Q: Which surface of RsfS, the ribosomal silencing factor from Bacillota, does this 65-residue minibinder cover?

Target: MPITMKAAKAEQPKELKSYEIACKAADDKKAWDIVTLDMSDSSLMADYFVICSARNNRQSQSIADNIEEQMEKNGYDVRHVEGYREGKWILIDAGEVIAHVFVEQDRQYYDLENLWCDAPRIAYEGE

Starting binder: MSEQEELKKKIIDIGKNKKKRPIGKRMKLVLIEAFQNFYKVPEESYTEEEKKEFREAMENFKKSQ

Structure prediction before any mutation:
Amino acid sequence: MPITMKAAKAEQPKELKSYEIACKAADDKKAWDIVTLDMSDSSLMADYFVICSARNNRQSQSIADNIEEQMEKNGYDVRHVEGYREGKWILIDAGEVIAHVFVEQDRQYYDLENLWCDAPRIAYEGE
Amino acid sequence: MSEQEELKKKIIDIGKNKKKRPIGKRMKLVLIEAFQNFYKVPEESYTEEEKKEFREAMENFKKSQ
Repeated sequence: MPITMKAAKAEQPKELKSYEIACKAADDKKAWDIVTLDMSDSSLMADYFVICSARNNRQSQSIADNIEEQMEKNGYDVRHVEGYREGKWILIDAGEVIAHVFVEQDRQYYDLENLWCDAPRIAYEGE
Repeated sequence: MSEQEELKKKIIDIGKNKKKRPIGKRMKLVLIEAFQNFYKVPEESYTEEEKKEFREAMENFKKSQ
């Protein structure tokens, strides 16, 4: 499988960007519709929002747990977590990245992506 | 009909907290910024009644903890 080995070497040590860490952590727990918004010109709270969907509050908590774990492992302090207990909208503030894990109904209700339709979207490569 | 009209309705509903959702402090800041970003569009696209309703909803939302 030489192509696979060369791809692994080509993936060497490019450090994942902050939002890429959150996206990958969400994907690893089967979140869907993972979107990153570049908030650097639109928000004072963060440089990036990572937004994703969960089936229910248990999966949203599992996704949030992994996002917190992977951000900390990669040197980003998680300053605040809100909404974890109810699991309908969990906000994970990791400084330059804020991750939002929604049960799908609540994602549609708050509709952050359309409220910031002018923020550039950044593709998630691990799709 | 239009996506913008649906968003206007959502903003008012969320600002009045009609679904009575618990919203944390940072979540409130996110929503305040989102609403402000949405309403940067030139004001001629809103009626005076919509502008008043939005201002009232924002003031109530800012005061709630």

A: It covers a sheet bearing target Glu82, Trp89 and Leu91, a loop around target Met45, and a largely helical stretch from target Asp106 to Asp118, using two helices and their connecting loop. Every structure and change in binding here is computed rather than measured. Mutations are always in the binder, and each mutant is compared with the template, the best design so far.

Q: I need a binder at least as good as the template. Does K40A clear that bar?

A: No, it is predicted to fall far short. Binder Lys40, on the second helix, only grazes target Asp118, yet the alanine mutant has no reliable placement on the target. So faint a contact doesn't explain the loss.

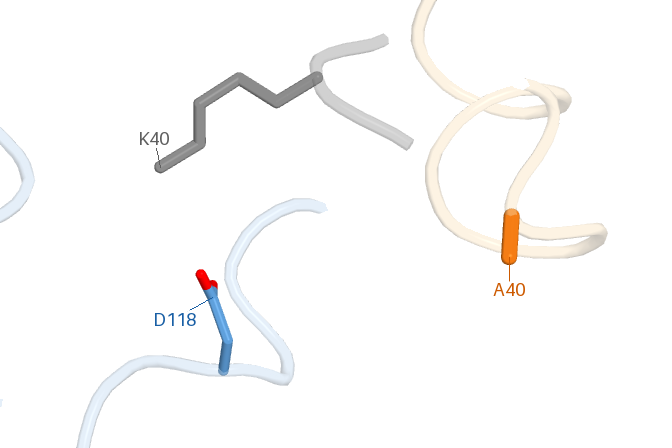
K40A near target Asp118, overlaid on the template's pose, with the old side chain gray, the new one orange and target residues blue. In every panel, a dashed line is a polar contact in that particular model; only those that persist from model to model count as bonds in the text.

Q: Would M27D strengthen the binder's grip?

A: No, the predicted grip is far weaker, and the binder's position becomes uncertain. Binder Met27, early in the second helix, rests against target Glu82, Trp89 and Leu91, and its backbone hydrogen-bonds to that glutamate. Aspartate probably suits neither the hydrophobic surface nor the neighboring negative charge.

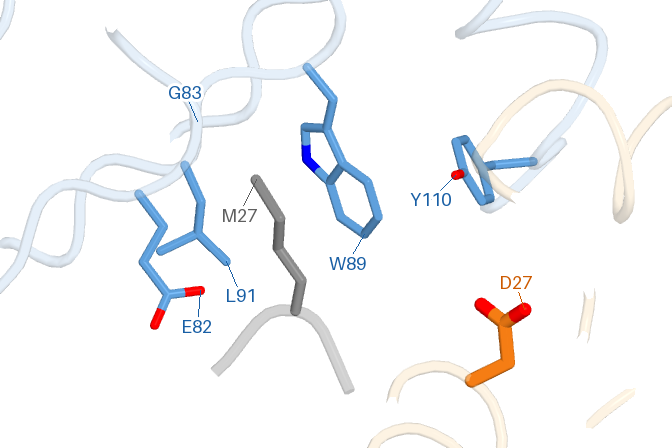
M27D overlaid on the template's pose, beside target Glu82, Trp89 and Leu91.

Q: After L31K, E33I and A34F, does it bind more or less avidly?

A: Far less avidly, by prediction, with no dependable binding arrangement. In the template, binder Leu31 meets target Trp89 and Tyr110, binder Glu33 hydrogen-bonds to target Ser43 and Leu44, and binder Ala34 nestles against target Leu115 and Trp116. Buried charge, lost hydrogen bonds and crowding could each contribute.

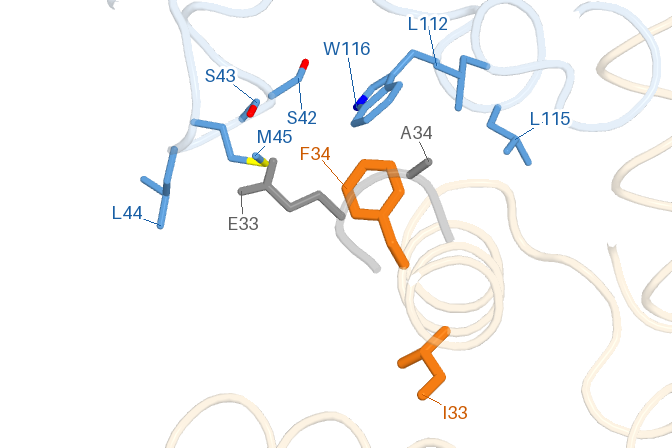
A34F and E33I overlaid on the template's pose, with target Ser43, Met45, Leu115 and Trp116.

Q: What happens to binding with K40R?

A: Predicted binding gets much weaker, and no clear placement emerges. Arginine preserves the positive charge near target Asp118 yet suffers as alanine does, so charge alone cannot explain the preference for lysine.

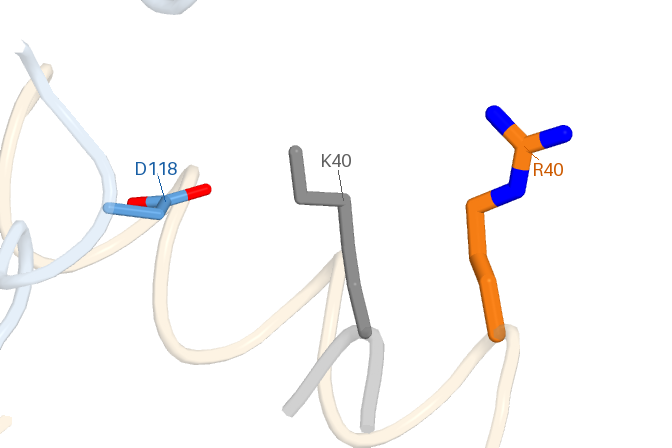
K40R overlaid on the template's pose, near target Asp118.

Q: Would you expect I23K to destabilise the complex?

A: Yes, severe destabilisation is expected, leaving the binder's position unresolved. Binder Ile23, in the loop, leans on target Trp89. A branched hydrocarbon probably covers that aromatic ring better than a flexible, charged lysine.

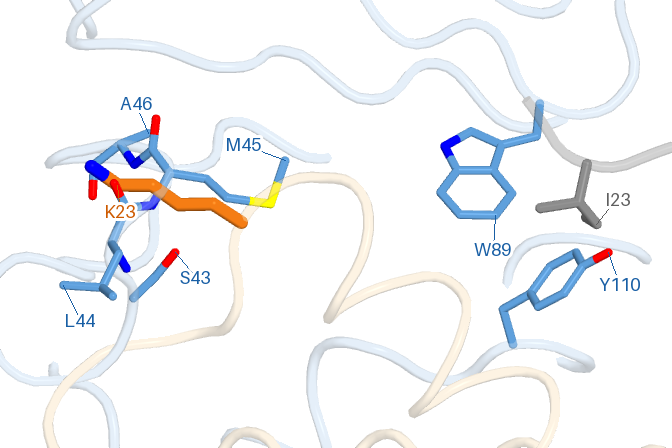
I23K overlaid on the template's pose, with target Met45, Trp89 and Tyr110.

Q: Is E33F at least as good as the template?

A: No, it falls short in the prediction and cannot be placed reliably. Binder Glu33 lies against target Met45 and Trp116 while hydrogen-bonding to target Ser43 and the Leu44 backbone. Phenylalanine cannot make those bonds, and its ring may fit poorly.

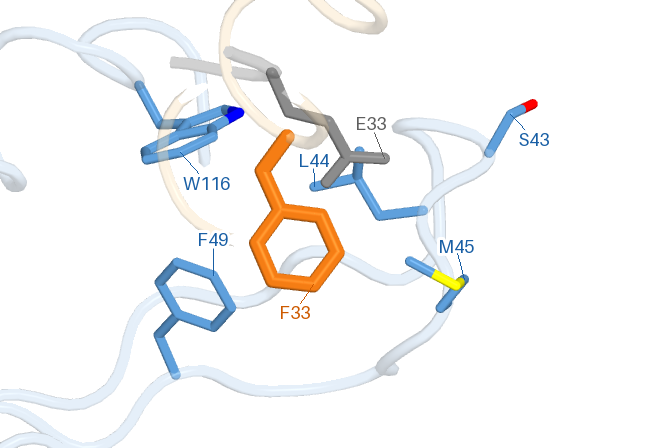
E33F with target Ser43, Leu44, Met45 and Trp116.

Q: Would Q4I, K25P and V41I tighten the grip?

A: Yes, predicted binding strengthens greatly, and this becomes the template. Binder Lys25's backbone hydrogen bond to target Glu82 gives way to a proline brushing target His80 and Glu82. Binder positions 4 and 41 have no lasting target contact before or after, and the first helix loses some packing, so contacts don't explain the gain. Proline may stiffen the start of the second helix, but its contribution isn't isolated.

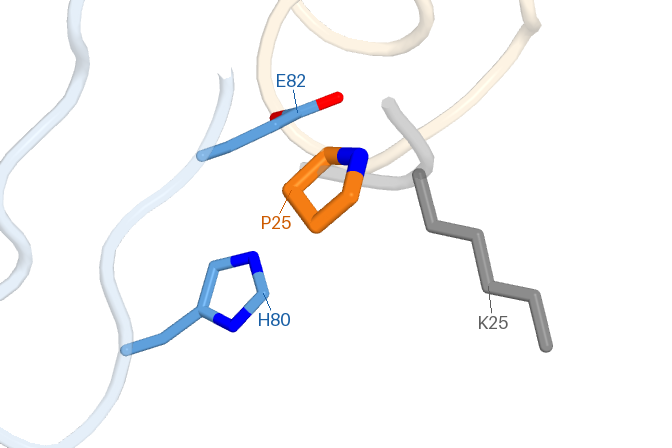
K25P beside target His80 and Glu82.

Q: With E33V and N37K, is binding more or less avid?

A: Less avid, the prediction suggests. In this template, binder Glu33 touches target Leu115 and hydrogen-bonds to target Trp116; valine touches both without the bond. Binder Asn37's hydrogen bond to the target Leu115 backbone likewise becomes simple packing with lysine. Losing these polar links may be the cost.

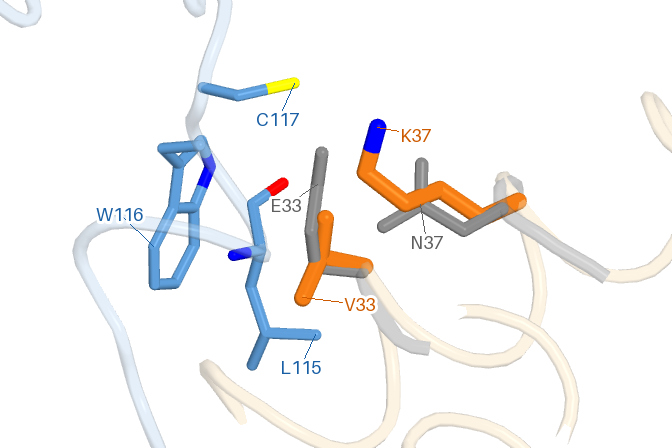
E33V and N37K with target Leu115, Trp116 and Cys117.

Q: What happens if we go with R21H?

A: Predicted binding improves, and the mutation is carried forward. In the binder's loop, Arg21 forms salt bridges with target Glu86 and Asp106 and a hydrogen bond to target Tyr110. Histidine gives these up, stays against target Trp89 and Tyr110, and adds target Lys88. A compact, mostly neutral ring may sit more comfortably beside that lysine.

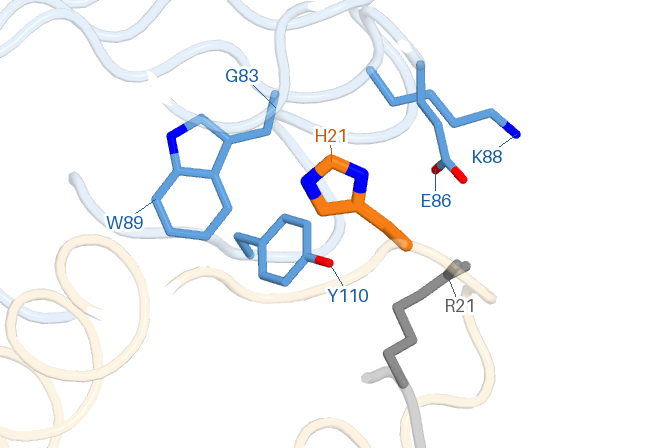
R21H with target Glu86, Lys88, Trp89 and Tyr110, the old binder overlaid on the new pose.

Q: Is K16E likely to destabilise the complex?

A: No, predicted stability stays about the same, and the template is kept. Neither residue at this first-helix position makes sustained contact with the target, which probably explains why reversing the charge matters little.

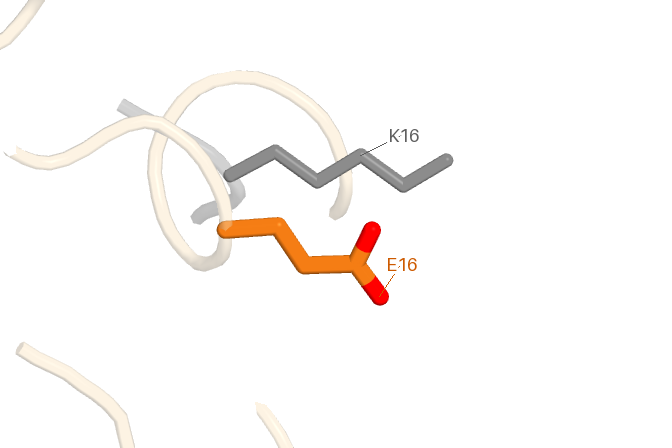
K16E, with no target residue close enough to draw.

Q: Does a mutant with D13A and F38H measure up to the template?

A: No, it is predicted to fall well short. Alanine removes binder Asp13's hydrogen bond and packing with target Tyr109. Binder His38 keeps phenylalanine's contact with target Leu115 and adds a hydrogen bond to the target Asn114 backbone. A loosened first helix or a more polar ring against leucine could be responsible.

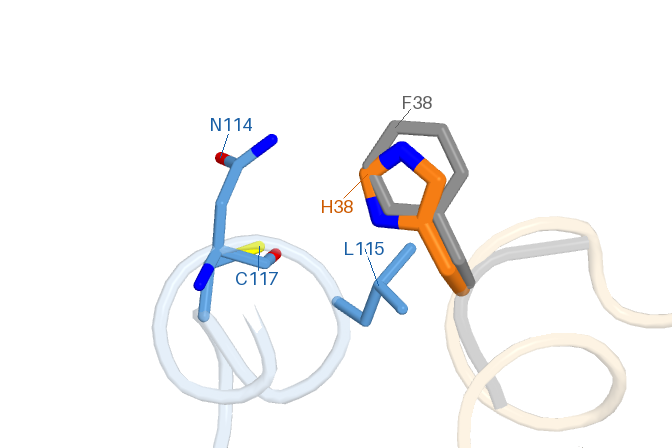
F38H with target Asn114, Leu115 and Cys117.

Q: Would Y39K give a firmer hold?

A: No, the modelled hold is far weaker, with no trustworthy placement. Binder Tyr39 has no persistent target contact, so the interface offers no explanation. Its ring might support the binder's own fold.

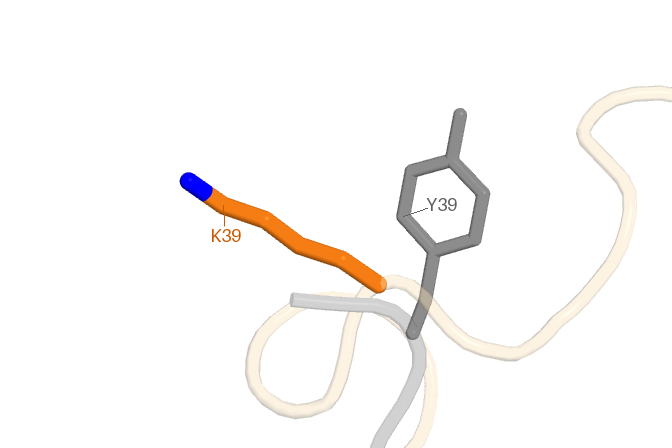
Y39K, with no target residue near enough to show.

Q: After I23K and E33K together, does it bind more or less avidly?

A: Much less avidly, as modelled, and its position is uncertain. Binder Ile23 here covers target Trp89 and Tyr110, while binder Glu33 hydrogen-bonds to target Ser43 and Leu44. I23K alone is very damaging in the starting design, so it may suffice to explain this.

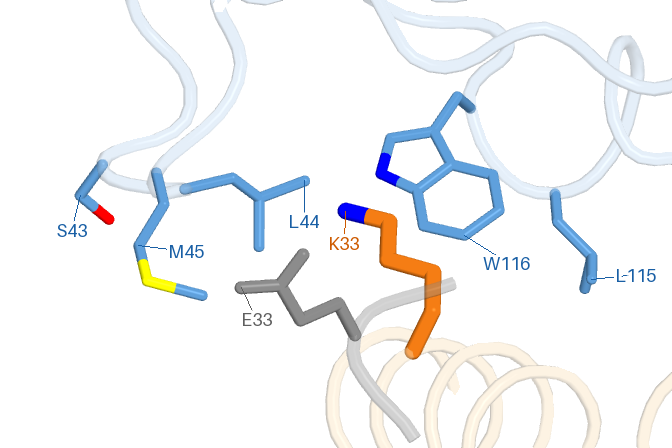
E33K with target Ser43, Leu44, Met45 and Trp116.

Q: What do V30L, A34I and F35W do to binding?

A: It gets far weaker in the prediction, with no convincing fit. Binder Val30 sits in a pocket of target Met45, Phe49, Trp89, His100, Leu112 and Trp116, while binder Ala34 and Phe35 meet target Leu115. Every replacement is larger, suggesting overcrowding, though none is tested alone.

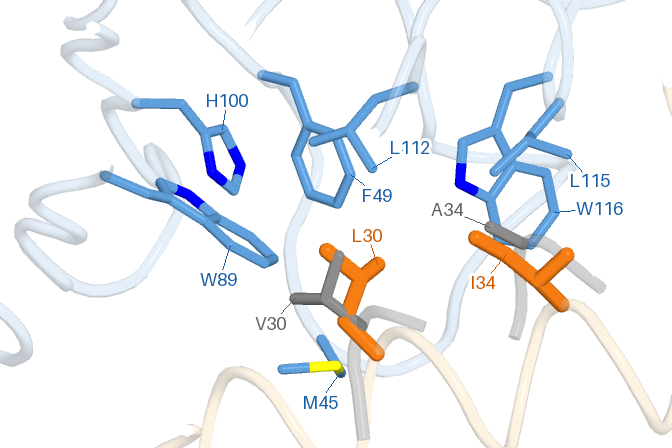
V30L and A34I with target Met45, Phe49, Trp89, Leu115 and Trp116.

Q: Would you expect G15L and P42H to destabilise the complex?

A: No, it is predicted to be stabilised, and this mutant becomes the template. Neither original residue steadily touches the target; binder Leu15 still doesn't, and binder His42 only skims target Cys117. Elsewhere, binder Leu7 gains contact with target Asp111, and binder Lys10 with target Gln108 and Tyr109. Replacing glycine and proline may steady the helices, but the credit cannot be divided.

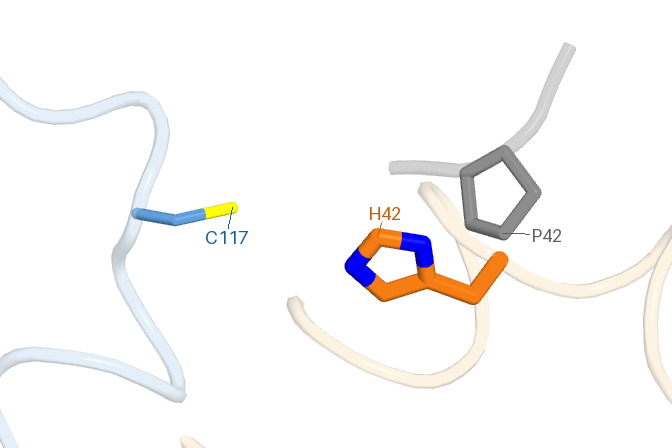
P42H near target Cys117.

Q: Does combining K19E, H21R and M27R meet the template's standard?

A: Yes, it roughly matches it in predicted binding, so the template stays. Binder position 19 still touches target Tyr109, while position 21 trades target Lys88 for a salt bridge with target Asp106. Binder Arg27 keeps methionine's contacts, adding a salt bridge to target Glu82 and a hydrogen bond to the target Trp89 backbone. Its long stem may stand in for methionine, while losses elsewhere, including binder Asp13's bond to target Tyr109, may offset the gains.

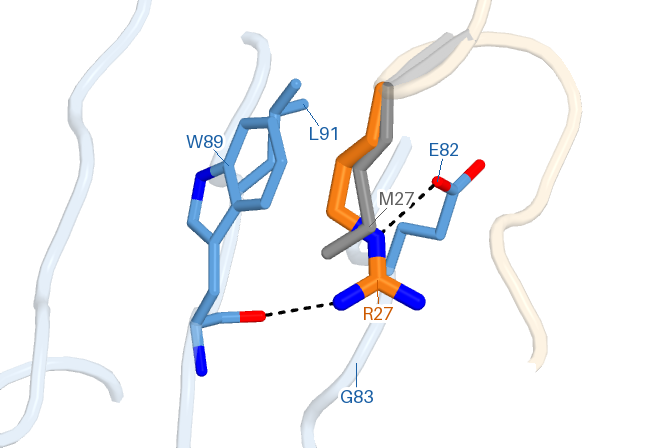
M27R with target Glu82, Trp89 and Leu91.

Q: Would E3L, R26T and E33K strengthen the grip?

A: No, predicted binding stays roughly where it is, and they aren't adopted. Binder position 3 loses a glancing contact with target Asn114. Threonine gives up binder Arg26's salt bridge to target Asp93 and packing against target Met45 and His80, but adds a hydrogen bond to target Glu82. Binder Lys33 lies along target Leu44 and Trp116 without glutamate's hydrogen bonds, so those appear dispensable in this combination.

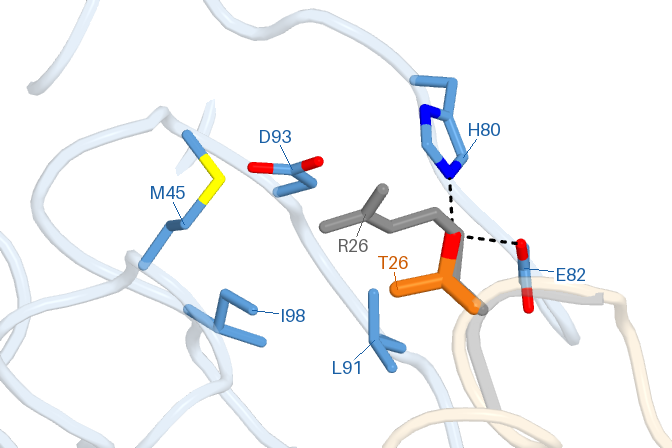
R26T with target Met45, His80, Glu82, Leu91 and Asp93.

Q: Do I11W and V30Y make binding more or less avid?

A: Less avid, according to the prediction. Binder Trp11 extends isoleucine's contact with target Leu115 to target Asp111 and Asn114. Binder Tyr30 reaches target Leu91 and Ile98 but loses valine's contacts with target Trp89, His100, Leu112 and Trp116. Tyrosine may be too large for the pocket, although the tryptophan could share the blame.

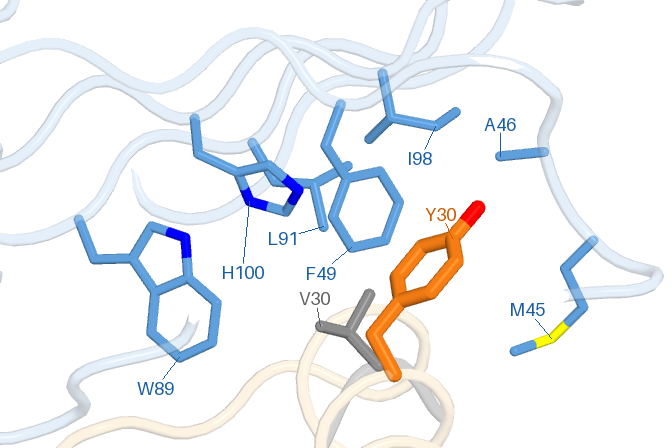
V30Y with target Met45, Phe49, Trp89, Leu91, Ile98 and His100.

Q: What happens with M27I and L31W?

A: Predicted binding gets weaker, so the template stands. Both positions keep their partners, including target Trp89, but binder Lys10 loses its hydrogen bond to target Gln108 and salt bridge to target Asp111. Branching or extra bulk may shift how the helices sit.

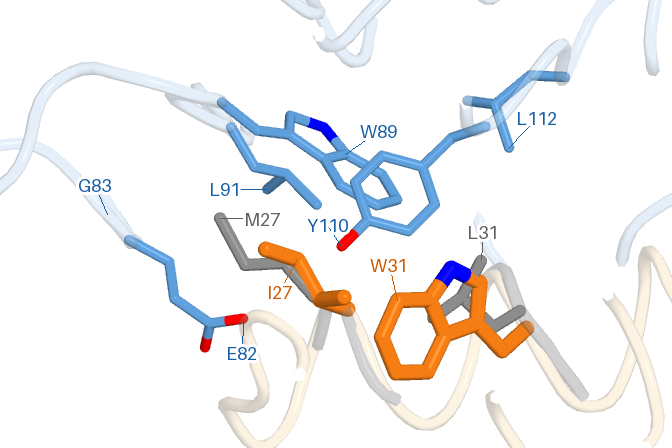
M27I and L31W with target Glu82, Trp89, Leu91 and Tyr110.

Q: Which design is best overall?

A: The one carrying Q4I, G15L, R21H, K25P, V41I and P42H. It is predicted to bind far better than the starting binder, with a confidently modelled interface.

Its sequence: MSEIEELKKKIIDILKNKKKHPIGPRMKLVLIEAFQNFYKIHEESYTEEEKKEFREAMENFKKSQ

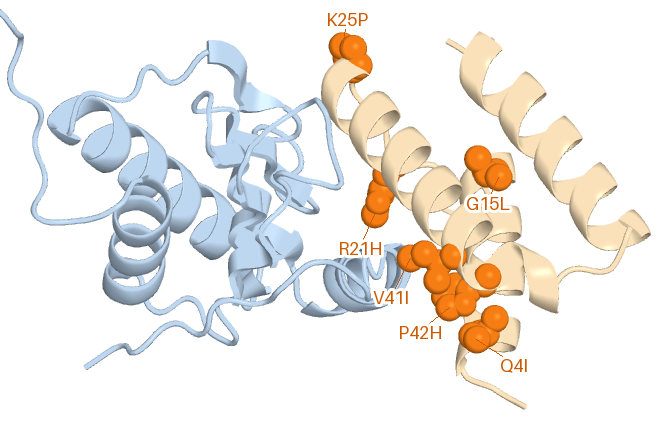
The whole final complex, target pale blue and binder pale orange, with side chains that differ from the start as orange spheres.

Q: What does this target want from a binder?

A: The predictions favor a closely fitted hydrophobic face: binder Ile23 and Leu31 against the target's Trp89 and Tyr110 patch, a long, unbranched side chain at binder position 27, and small ones at 30 and 34. Around it, binder Lys10, Asp13, Arg26, Glu33 and Asn37 supply polar contacts, though positions 26 and 33 tolerate change in one combination. Histidine is preferred at binder position 21, and the other gains come from grouped mutations with little direct contact, perhaps through steadier helices.

In the binder, the predictions argue against aspartate at 27, lysine at 23, phenylalanine at 33 and added bulk around 30 and 34. They also favor keeping Tyr39 and Lys40, so a residue that scarcely meets the target is not necessarily free to change.